Q: The target is the archaeal large ribosomal subunit protein uL24.

Target sequence: MVTSSQPRKQRKYRYNAPLHIKSKFMTANLSEDLKKKYSKRSARVIVGDVVKIMRGDHAGTEGKVREVDVKREHVTVEGVSVAKADGKEEARPIHPSNLMITKLNLEDEKRVASLERK

Starting binder: SEREERVDRLADRVYNAFRRLERHIRRIPRGREIFYWVLYLKGRIMDMADTYLDYGFSESEFRELVRLVRRFLRLVRRLLRRYGDVSFDEIDLD

The two are predicted to dock like this:
């Protein structure tokens, strides 16, 4: 059996994609209703959006986005957690490609303008 | 577990393939779009693997990881053919 020859921590890398490139992938598909309303297929995920998990053990769960981590390309979602060995619940990070936005947080006027542009 | 070993082996393959590419990094133009895609996929795969190992994963998530690993390895292979190995066709010293 081939096992890893490098400890997991030693696989840290010196060459990483710039943050502005990574931020372009922080988008999630819009629900069909939202696609029709805004004539867009996807939008950047922000805190307060309501999303549905599309893949994995939590598929079908809906919840509000709590945190967005562009560097790790993860979000955390209300109601999406795992129990750790010490019994504590820890939010399970989800990549936006596994999400569908079902309700947009429209508090930011700049976002509203961006969604309605074109 | 055996499932976790599979994830770790995939991450190790990606790391080692990038290390091969890294030996020729000075030959790769910094503005090349394909190089940015390789960096992006490497980072995404390593973060996915870490997340899966820390938090668990489903079979569908594992299949997604495999697809991304395959895409990454294809891009690395393309770059190695172009910048990493001196093509026998490009060097005719005799």
């Amino acid at each position: 059996m081939v096992t890893s020859s490098q400890p997991r921590k030693q696989r840290k890398y010196r060459y990483n994609a710039p943050l502005h490139i990574k931020s372009k992938f922080m988008t999630a598909n819009l629900s069909e209703d939202l696609k029709k309303k805004y004539s867009k297929r996807s939008a950047r995920v922000i805190v307060g959006d309501v999303v549905k998990i599309m893949r994995g053990d939590h598929a079908g769960t809906e919840g509000k986005v709590r945190e967005v981590d562009v560097k790790r390309e993860h979000v955390t979602v209300e109601g999406v957690s795992v129990a750790k060995a010490d019994g504590k619940e820890e939010a399970r990070p989800i990549h936006p490609s596994n999400l569908m936005i079902t309700k947009l947080n429209l508090e930011d006027e700049k976002r509203v303008a961006s969604l309605e542009r074109k | 577990s055996e499932r976790e070993e599979r994830v770790d082996r995939l991450a190790d393959r990606v790391y080692n393939a990038f290390r091969r590419l890294e030996r020729h990094i000075r030959r790769i133009p910094r503005g090349r779009e394909i190089f940015y895609w390789v960096l992006y996929l490497k980072g995404r795969i390593m973060d996915m693997a870490d997340t899966y190992l820390d938090y668990g994963f489903s079979e569908s998530e594992f299949r997604e990881l495999v697809r991304l690993v395959r895409r990454f390895l294809r891009l690395v292979r393309r770059l190695l053919r172009r910048y990493g190995d001196v093509s026998f066709d490009e060097i005719d010293l005799d």

Every structure and every effect on binding described here comes from computation, not experiment.

The first candidate is D12N+S58G. In helix 1, binder Asp12 hydrogen-bonds to target Ser4 and forms a salt bridge with target Arg11, while binder Ser58, in a loop, rests on target Gly56. Does the pair hurt binding?

A: Yes, it is predicted to hurt badly, and no reliable bound arrangement emerges. Lost charge or a looser loop could contribute, but the effects cannot be separated. The starting design remains the reference.

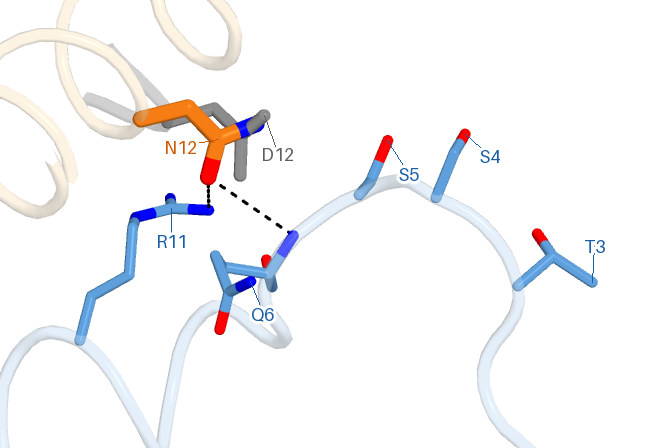
D12N near target Ser4 and Arg11, with the old side chain gray, the new one orange and target residues blue. Dashes in these pictures mark polar contacts in a single prediction; the text counts only contacts that most of the models share.

Q: In helix 2, binder Arg44 hydrogen-bonds to target His95 and Ser97, and binder Asp47 pairs with target Arg72. Is R44M+D47H a good or bad idea?

A: Neither; predicted binding holds steady. The binder shifts, setting Met44 against target Ser97 and His47 against target His74 and Pro93 through His95. New packing may offset the lost polar bonds. The reference stays.

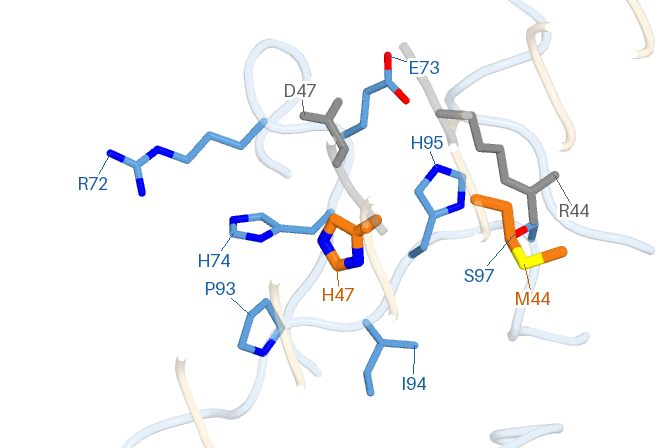
R44M and D47H with target Arg72, His74, His95 and Ser97.

Q: D12N+D47H removes the binder's salt bridges from Asp12 to target Arg11 and from Asp47 to target Arg72. Is that a gain or a loss?

A: Seemingly a large loss, as the prediction finds no convincing complex. Giving up both attractions to a positively charged target may be more than this version of the binder can bear.

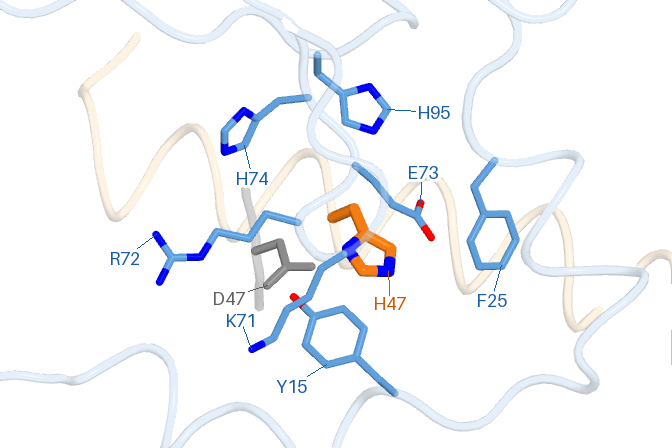
D47H near target Arg72, Glu73 and His74.

Q: Binder Tyr15, in helix 1, lies against target Gln6 and Arg11, and binder Lys42, in helix 2, hydrogen-bonds to the backbone of target Tyr15. Is binding worse or better with Y15F+K42R?

A: Worse, by prediction. Both new residues keep those contacts and reach target Tyr13, and binder Arg42 also bonds to target Asn16. However, hydrogen bonds to target Glu73 and His74 disappear elsewhere, which may outweigh the local gains.

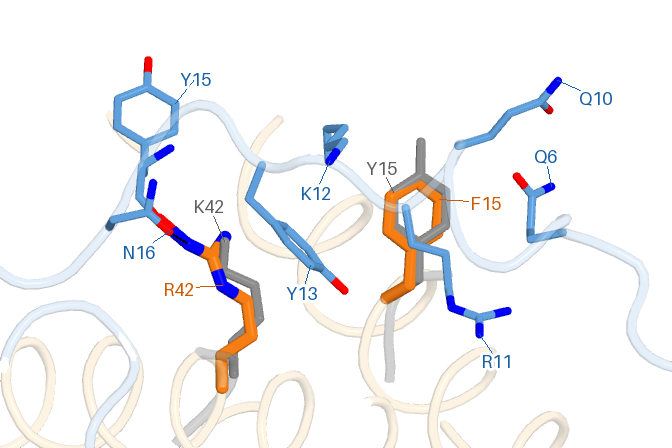
Y15F and K42R with target Gln6, Arg11, Tyr13, Tyr15 and Asn16.

Q: Besides binder Tyr15 on target Gln6 and Arg11, consider binder Asp54 in helix 2, which pairs with target Arg8 and makes a backbone hydrogen bond with target Lys84. Y15W+D54K would impair recognition: true?

A: True, predicted recognition suffers. Binder Trp15 keeps only target Arg11, and binder Lys54 switches to a salt bridge with target Glu90. That may be a poor substitute for engaging target Arg8, though the bulkier ring could also be responsible.

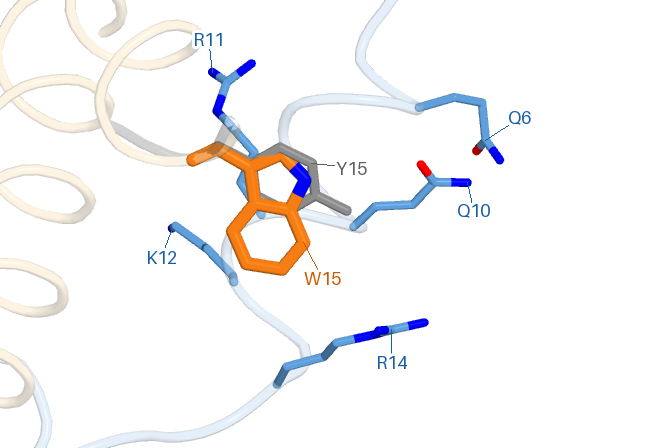
Y15W near target Gln6 and Arg11.

Q: Binder Asp8, in helix 1, pairs with target Arg11. Binder Glu61, in helix 3, pairs with target Arg92 and touches target Arg55 and Gly56. Would the binder do better or worse after D8S+E61Q?

A: Much worse, apparently, with no dependable docking predicted. Neutral side chains can hydrogen-bond to arginine but cannot balance its charge, so two widely separated anchors probably weaken together.

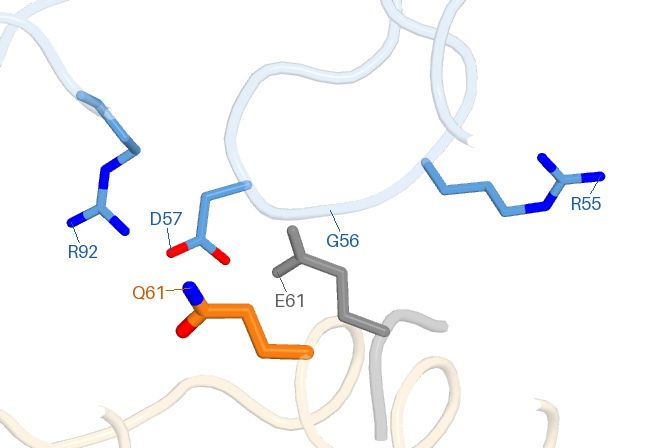
E61Q near target Arg55, Gly56 and Arg92.

Q: R44Y+Y52D replaces binder Arg44, which bonds to target His95 and Ser97, and binder Tyr52, a helix 2 residue that only grazes target Arg92. Does it hurt binding?

A: Yes, severely in the prediction, which leaves the binder's placement uncertain. A rigid ring may fit poorly at position 44, or aspartate at 52 may undermine the binder's own fold.

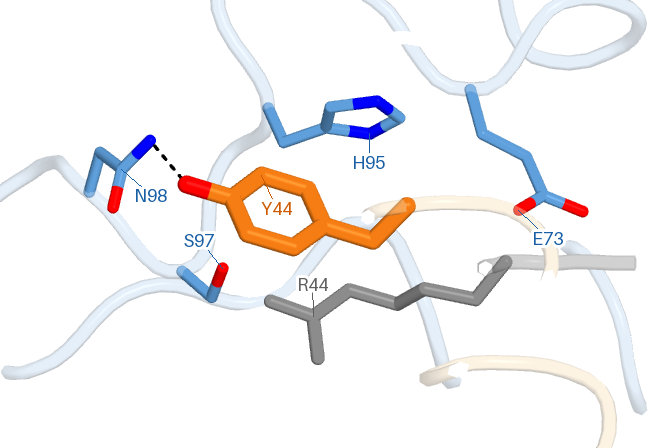
R44Y near target His95 and Ser97.

Q: Binder Thr51, in helix 2, hydrogen-bonds to target His74 and touches target Pro93. Binder Ser60, in helix 3, just brushes target Arg55 and Gly56. Is T51I+S60D a good or bad idea?

A: A good idea; predicted affinity rises, and this candidate becomes the reference. Binder Ile51 packs against target His74 and Pro93, while Asp60 meets target Arg55 and bonds to the target's Gly56 backbone. Binder Glu64 also gains a hydrogen bond to target Asn98. Nonpolar contact with the rings and an acid near arginine are both plausible contributors.

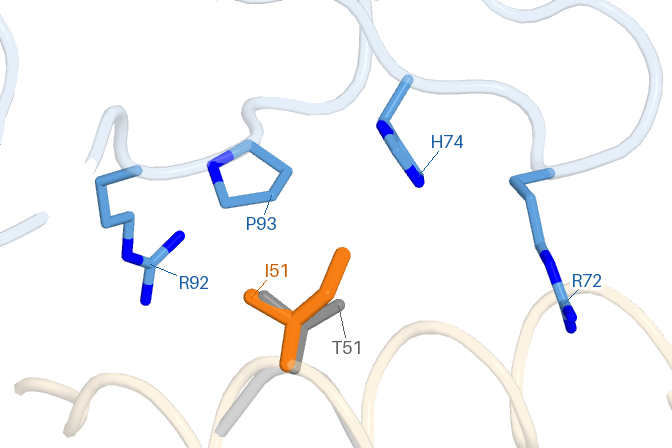
T51I with target His74 and Pro93.

Q: Binder Asp60 now holds target Arg55 and Gly56, and binder Glu64, further along helix 3, pairs with target Arg55 and bonds to target Asn98. Is D60Q+E64P a gain or a loss?

A: Seemingly a heavy loss, with no credible complex predicted. Proline lacks the backbone hydrogen a helix needs and may distort helix 3, just as both acids near target Arg55 are removed.

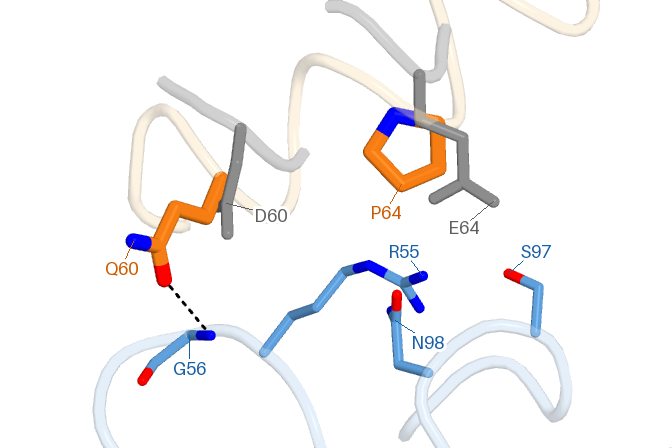
D60Q and E64P near target Arg55, Gly56 and Asn98.

Q: Binder Arg44 contacts target His95 and Ser97, and binder Glu64 still engages target Arg55 and Asn98. Is binding worse or better with R44M+E64Y?

A: Better, as modelled, so both substitutions join the reference. Binder Met44 lies on target His95 and makes a backbone hydrogen bond with target Glu73. Binder Tyr64 spreads across target Arg55, Ser97 and Asn98, taking over the hydrogen bond to Ser97. Broad ring contact may repay the lost salt bridge, though neither substitution is isolated.

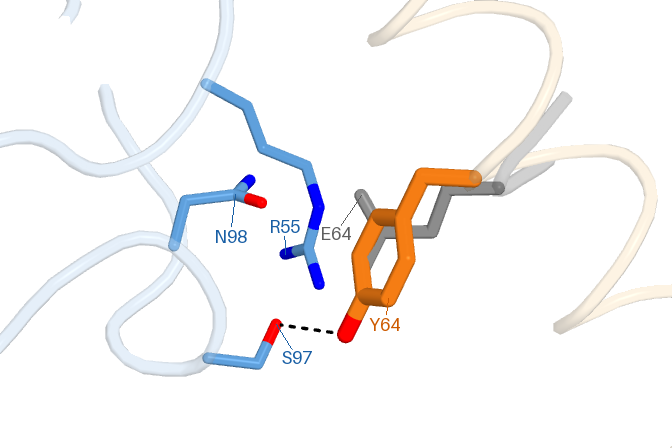
E64Y with target Arg55, Ser97 and Asn98.

Q: In helix 2, binder Tyr40 now touches target Lys22, Phe25 and Glu73 and bonds to target His95. Binder Glu61 still pairs with target Arg92. Y40A+E61H would impair recognition: true?

A: True, predicted recognition falls sharply, and no trustworthy placement remains. Alanine cannot fill the ring's space, and a mostly neutral histidine is unlikely to replace the salt bridge. Either could be the cause.

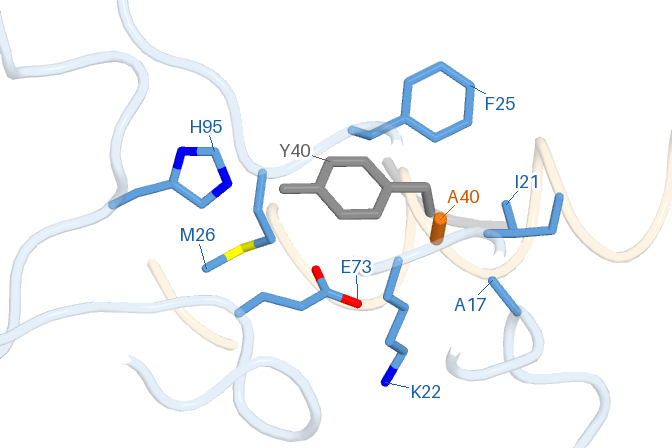
Y40A laid onto the earlier design's pose, near target Lys22, Phe25, Glu73 and His95.

Q: Also in helix 2, binder Trp37 leans on target Phe25, while binder Tyr55 covers target Val82, Arg92 and Pro93 and bonds to target Glu90. Would binding be better or worse after W37F+Y55G?

A: Far worse, apparently; the modelled complex is no longer reliable. Glycine strips away a broad contact and tends to loosen helices, making it the likelier culprit, although the smaller ring at 37 may matter too.

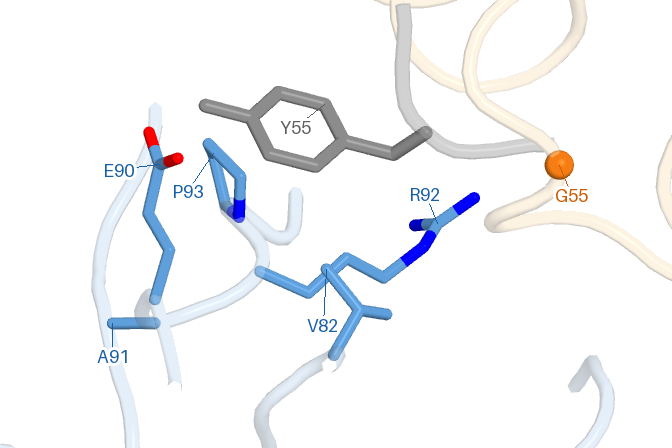
Y55G laid onto the earlier design's pose, near target Val82, Glu90, Arg92 and Pro93.

Q: In helix 1, binder Asp8 pairs with target Arg11, and binder Phe18 touches target Tyr15. Does D8S+F18Y hurt binding?

A: Yes, the predicted drop is large. The binder moves, its Ser8 finds no lasting partner, and its Tyr18 hardly reaches target Tyr15. Binder Ala11, Asp12 and Tyr15 all lose target Arg11. Both candidates with D8S fare badly, suggesting that the aspartate helps secure this helix.

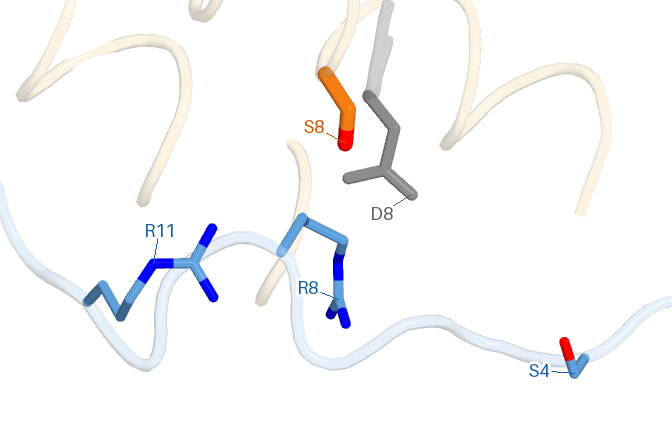
D8S near target Ser4, Arg8 and Arg11.

Q: D12N+D47H returns on the current reference. Binder Asp12 pairs with target Arg11, while binder Asp47 pairs with target Lys12 and Arg72 but sits close to the like-charged target Glu73. Good or bad idea?

A: A good idea here; predicted affinity rises, and this becomes the reference. Binder Asn12 only skims target Pro7 and Arg11. Binder His47 packs against target Tyr15, Arg72 and Glu73 and hydrogen-bonds to target Lys22 and the Arg72 backbone, probably also relieving repulsion. Binder Ile51 extends to target Ile94 and His95. The same pair fares very badly on the starting design, so its value depends on the substitutions adopted since.

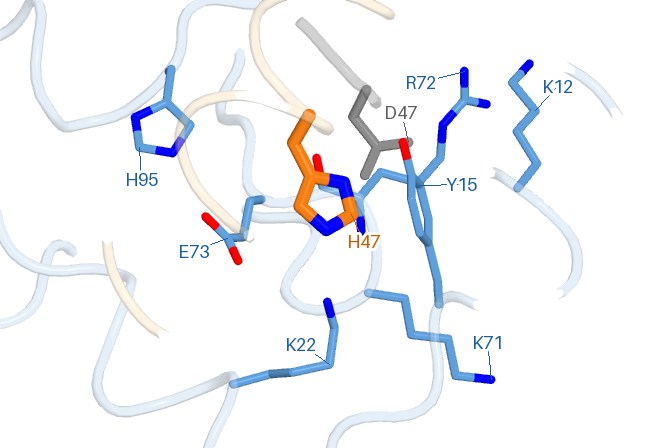
D47H with target Tyr15, Lys22, Arg72 and Glu73.

Q: In helix 2, binder Tyr36 rests on target Phe25, and binder Ile51 on target His74, Pro93, Ile94 and His95. Is Y36F+I51L a gain or a loss?

A: Seemingly a loss in predicted binding. Binder Leu51 keeps the same partners and Phe36 adds target Lys24, while binder Tyr64 loses its bond to target Ser97. These small contact changes do not clearly explain the decline.

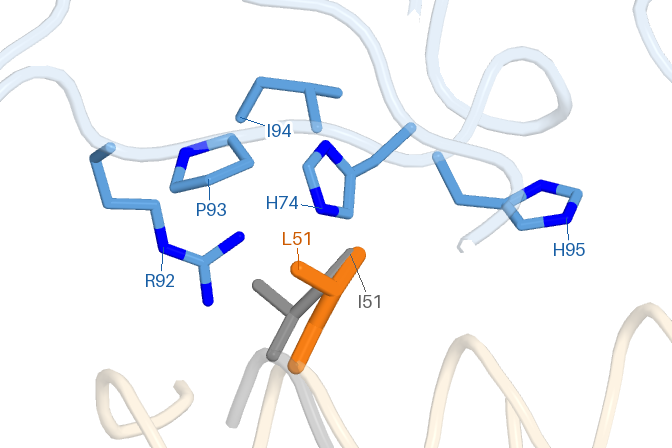
I51L with target His74, Pro93, Ile94 and His95.

Q: Binder Met46, in helix 2, lies against target Arg11 and Tyr15, with a backbone hydrogen bond to the latter. Binder Ile51 covers the patch around target Pro93. Is binding worse or better with M46E+I51D?

A: Worse, according to the prediction, and the binder shifts. Its Glu46 scarcely touches target Arg11, while its Asp51 bonds to target His74 and keeps Pro93 but loses Ile94 and His95. Methionine's nonpolar contact may matter more than an extra charge near arginine.

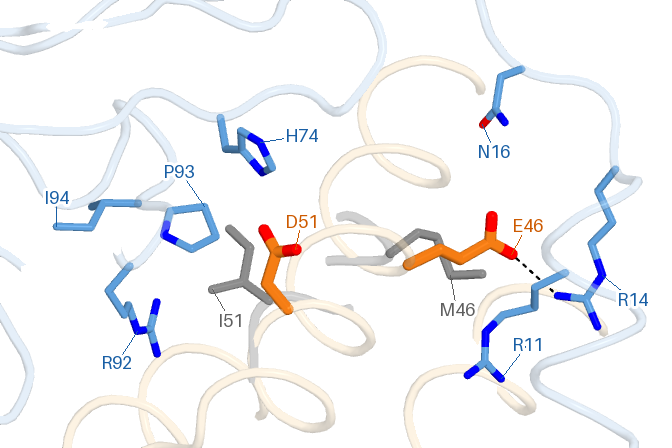
M46E and I51D with target Arg11, His74 and Pro93.

Q: Binder Asp50 and Asp54, a turn apart in helix 2, both pair with target Arg8, and Asp50 also bonds to target Tyr15. D50V+D54L would impair recognition: true?

A: True, and greatly so in the prediction, which yields no convincing bound structure. Hydrocarbon side chains offer the arginine neither opposite charge nor hydrogen bonds, the likely problem.

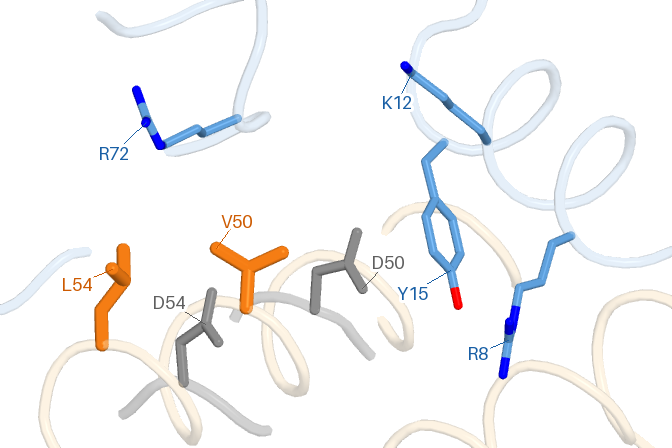
D50V and D54L near target Arg8 and Tyr15.

Q: Binder Asn12 only skims target Pro7 and Arg11, and binder Leu39, in helix 2, has slight contact with target Phe25. Would binding be better or worse after N12S+L39I?

A: Worse, the prediction suggests. Binder Ser12 has no consistent partner, and Ile39 meets target Tyr15. Binder His47 trades its bond to the target's Arg72 backbone for one to the Lys71 backbone, hinting at a less favorable fit, but the cause is unclear.

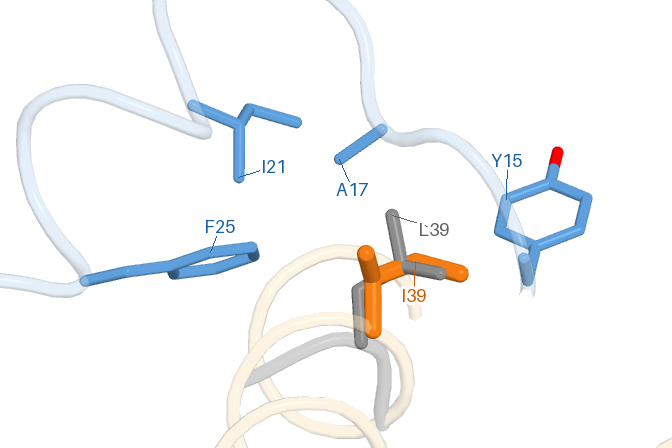
L39I near target Tyr15 and Phe25.

Q: Y36R+I51D replaces binder Tyr36, on target Phe25, and binder Ile51, on target His74 and Pro93 through His95. Does it hurt binding?

A: No, predicted binding is essentially unchanged, and the reference stays. Binder Arg36 lies on target Ile21, and Asp51 again bonds to target His74. Binder Trp37 and Tyr40 gain interactions with target Phe25, perhaps offsetting packing lost elsewhere. Aspartate at 51 can therefore be tolerated, depending on its company.

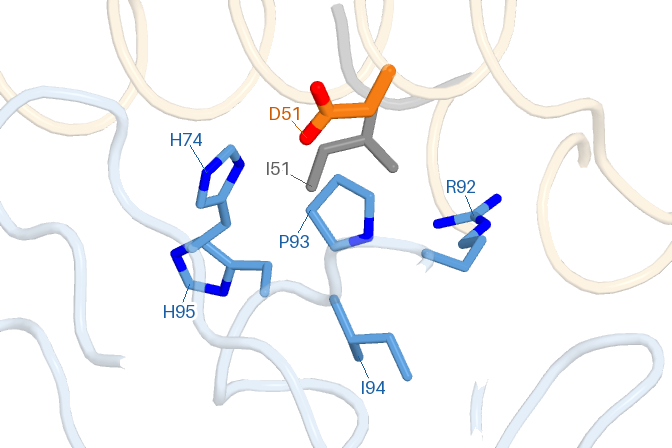
I51D near target His74, Pro93, Ile94 and His95.

Q: Which design is best overall?

A: The one carrying D12N+R44M+D47H+T51I+S60D+E64Y. It has a confidently modelled interface and is predicted to bind far better than the starting design.

Final binder: SEREERVDRLANRVYNAFRRLERHIRRIPRGREIFYWVLYLKGMIMHMADIYLDYGFSEDEFRYLVRLVRRFLRLVRRLLRRYGDVSFDEIDLD

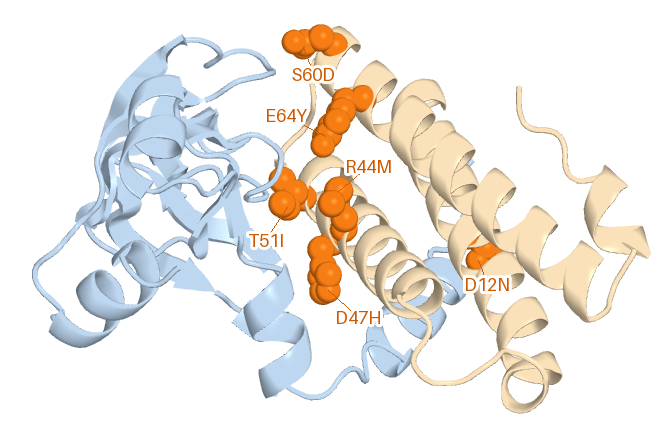
The final complex, with the target pale blue, the binder pale orange and side chains that differ from the start as orange spheres.

Q: What does this target want from a binder?

A: The predictions favor acids facing the target's arginines: binder Asp8 for Arg11, Asp50 and Asp54 for Arg8, Glu61 for Arg92, and Asp60 beside Arg55 and Gly56.

Between these anchors, they favor uncharged packing. Binder Met44 and Ile51 cover the surface around target His95, and Met46 lies on target Arg11 and Tyr15. Binder His47 suits the mixed charges of target Lys22, Arg72 and Glu73, given the surrounding substitutions. Binder tyrosines supply broad contact: position 15 on target Arg11, 40 on target Phe25, 55 on target Glu90 through Pro93, and 64 on target Arg55, Ser97 and Asn98.

The predictions disfavor neutralizing the anchoring acids, cutting tyrosines 40 and 55 down to tiny residues, and putting proline or glycine into the contacting helices. Because every substitution comes paired with another, these preferences are inferences, and a pair disfavored on one binder can be favored on another.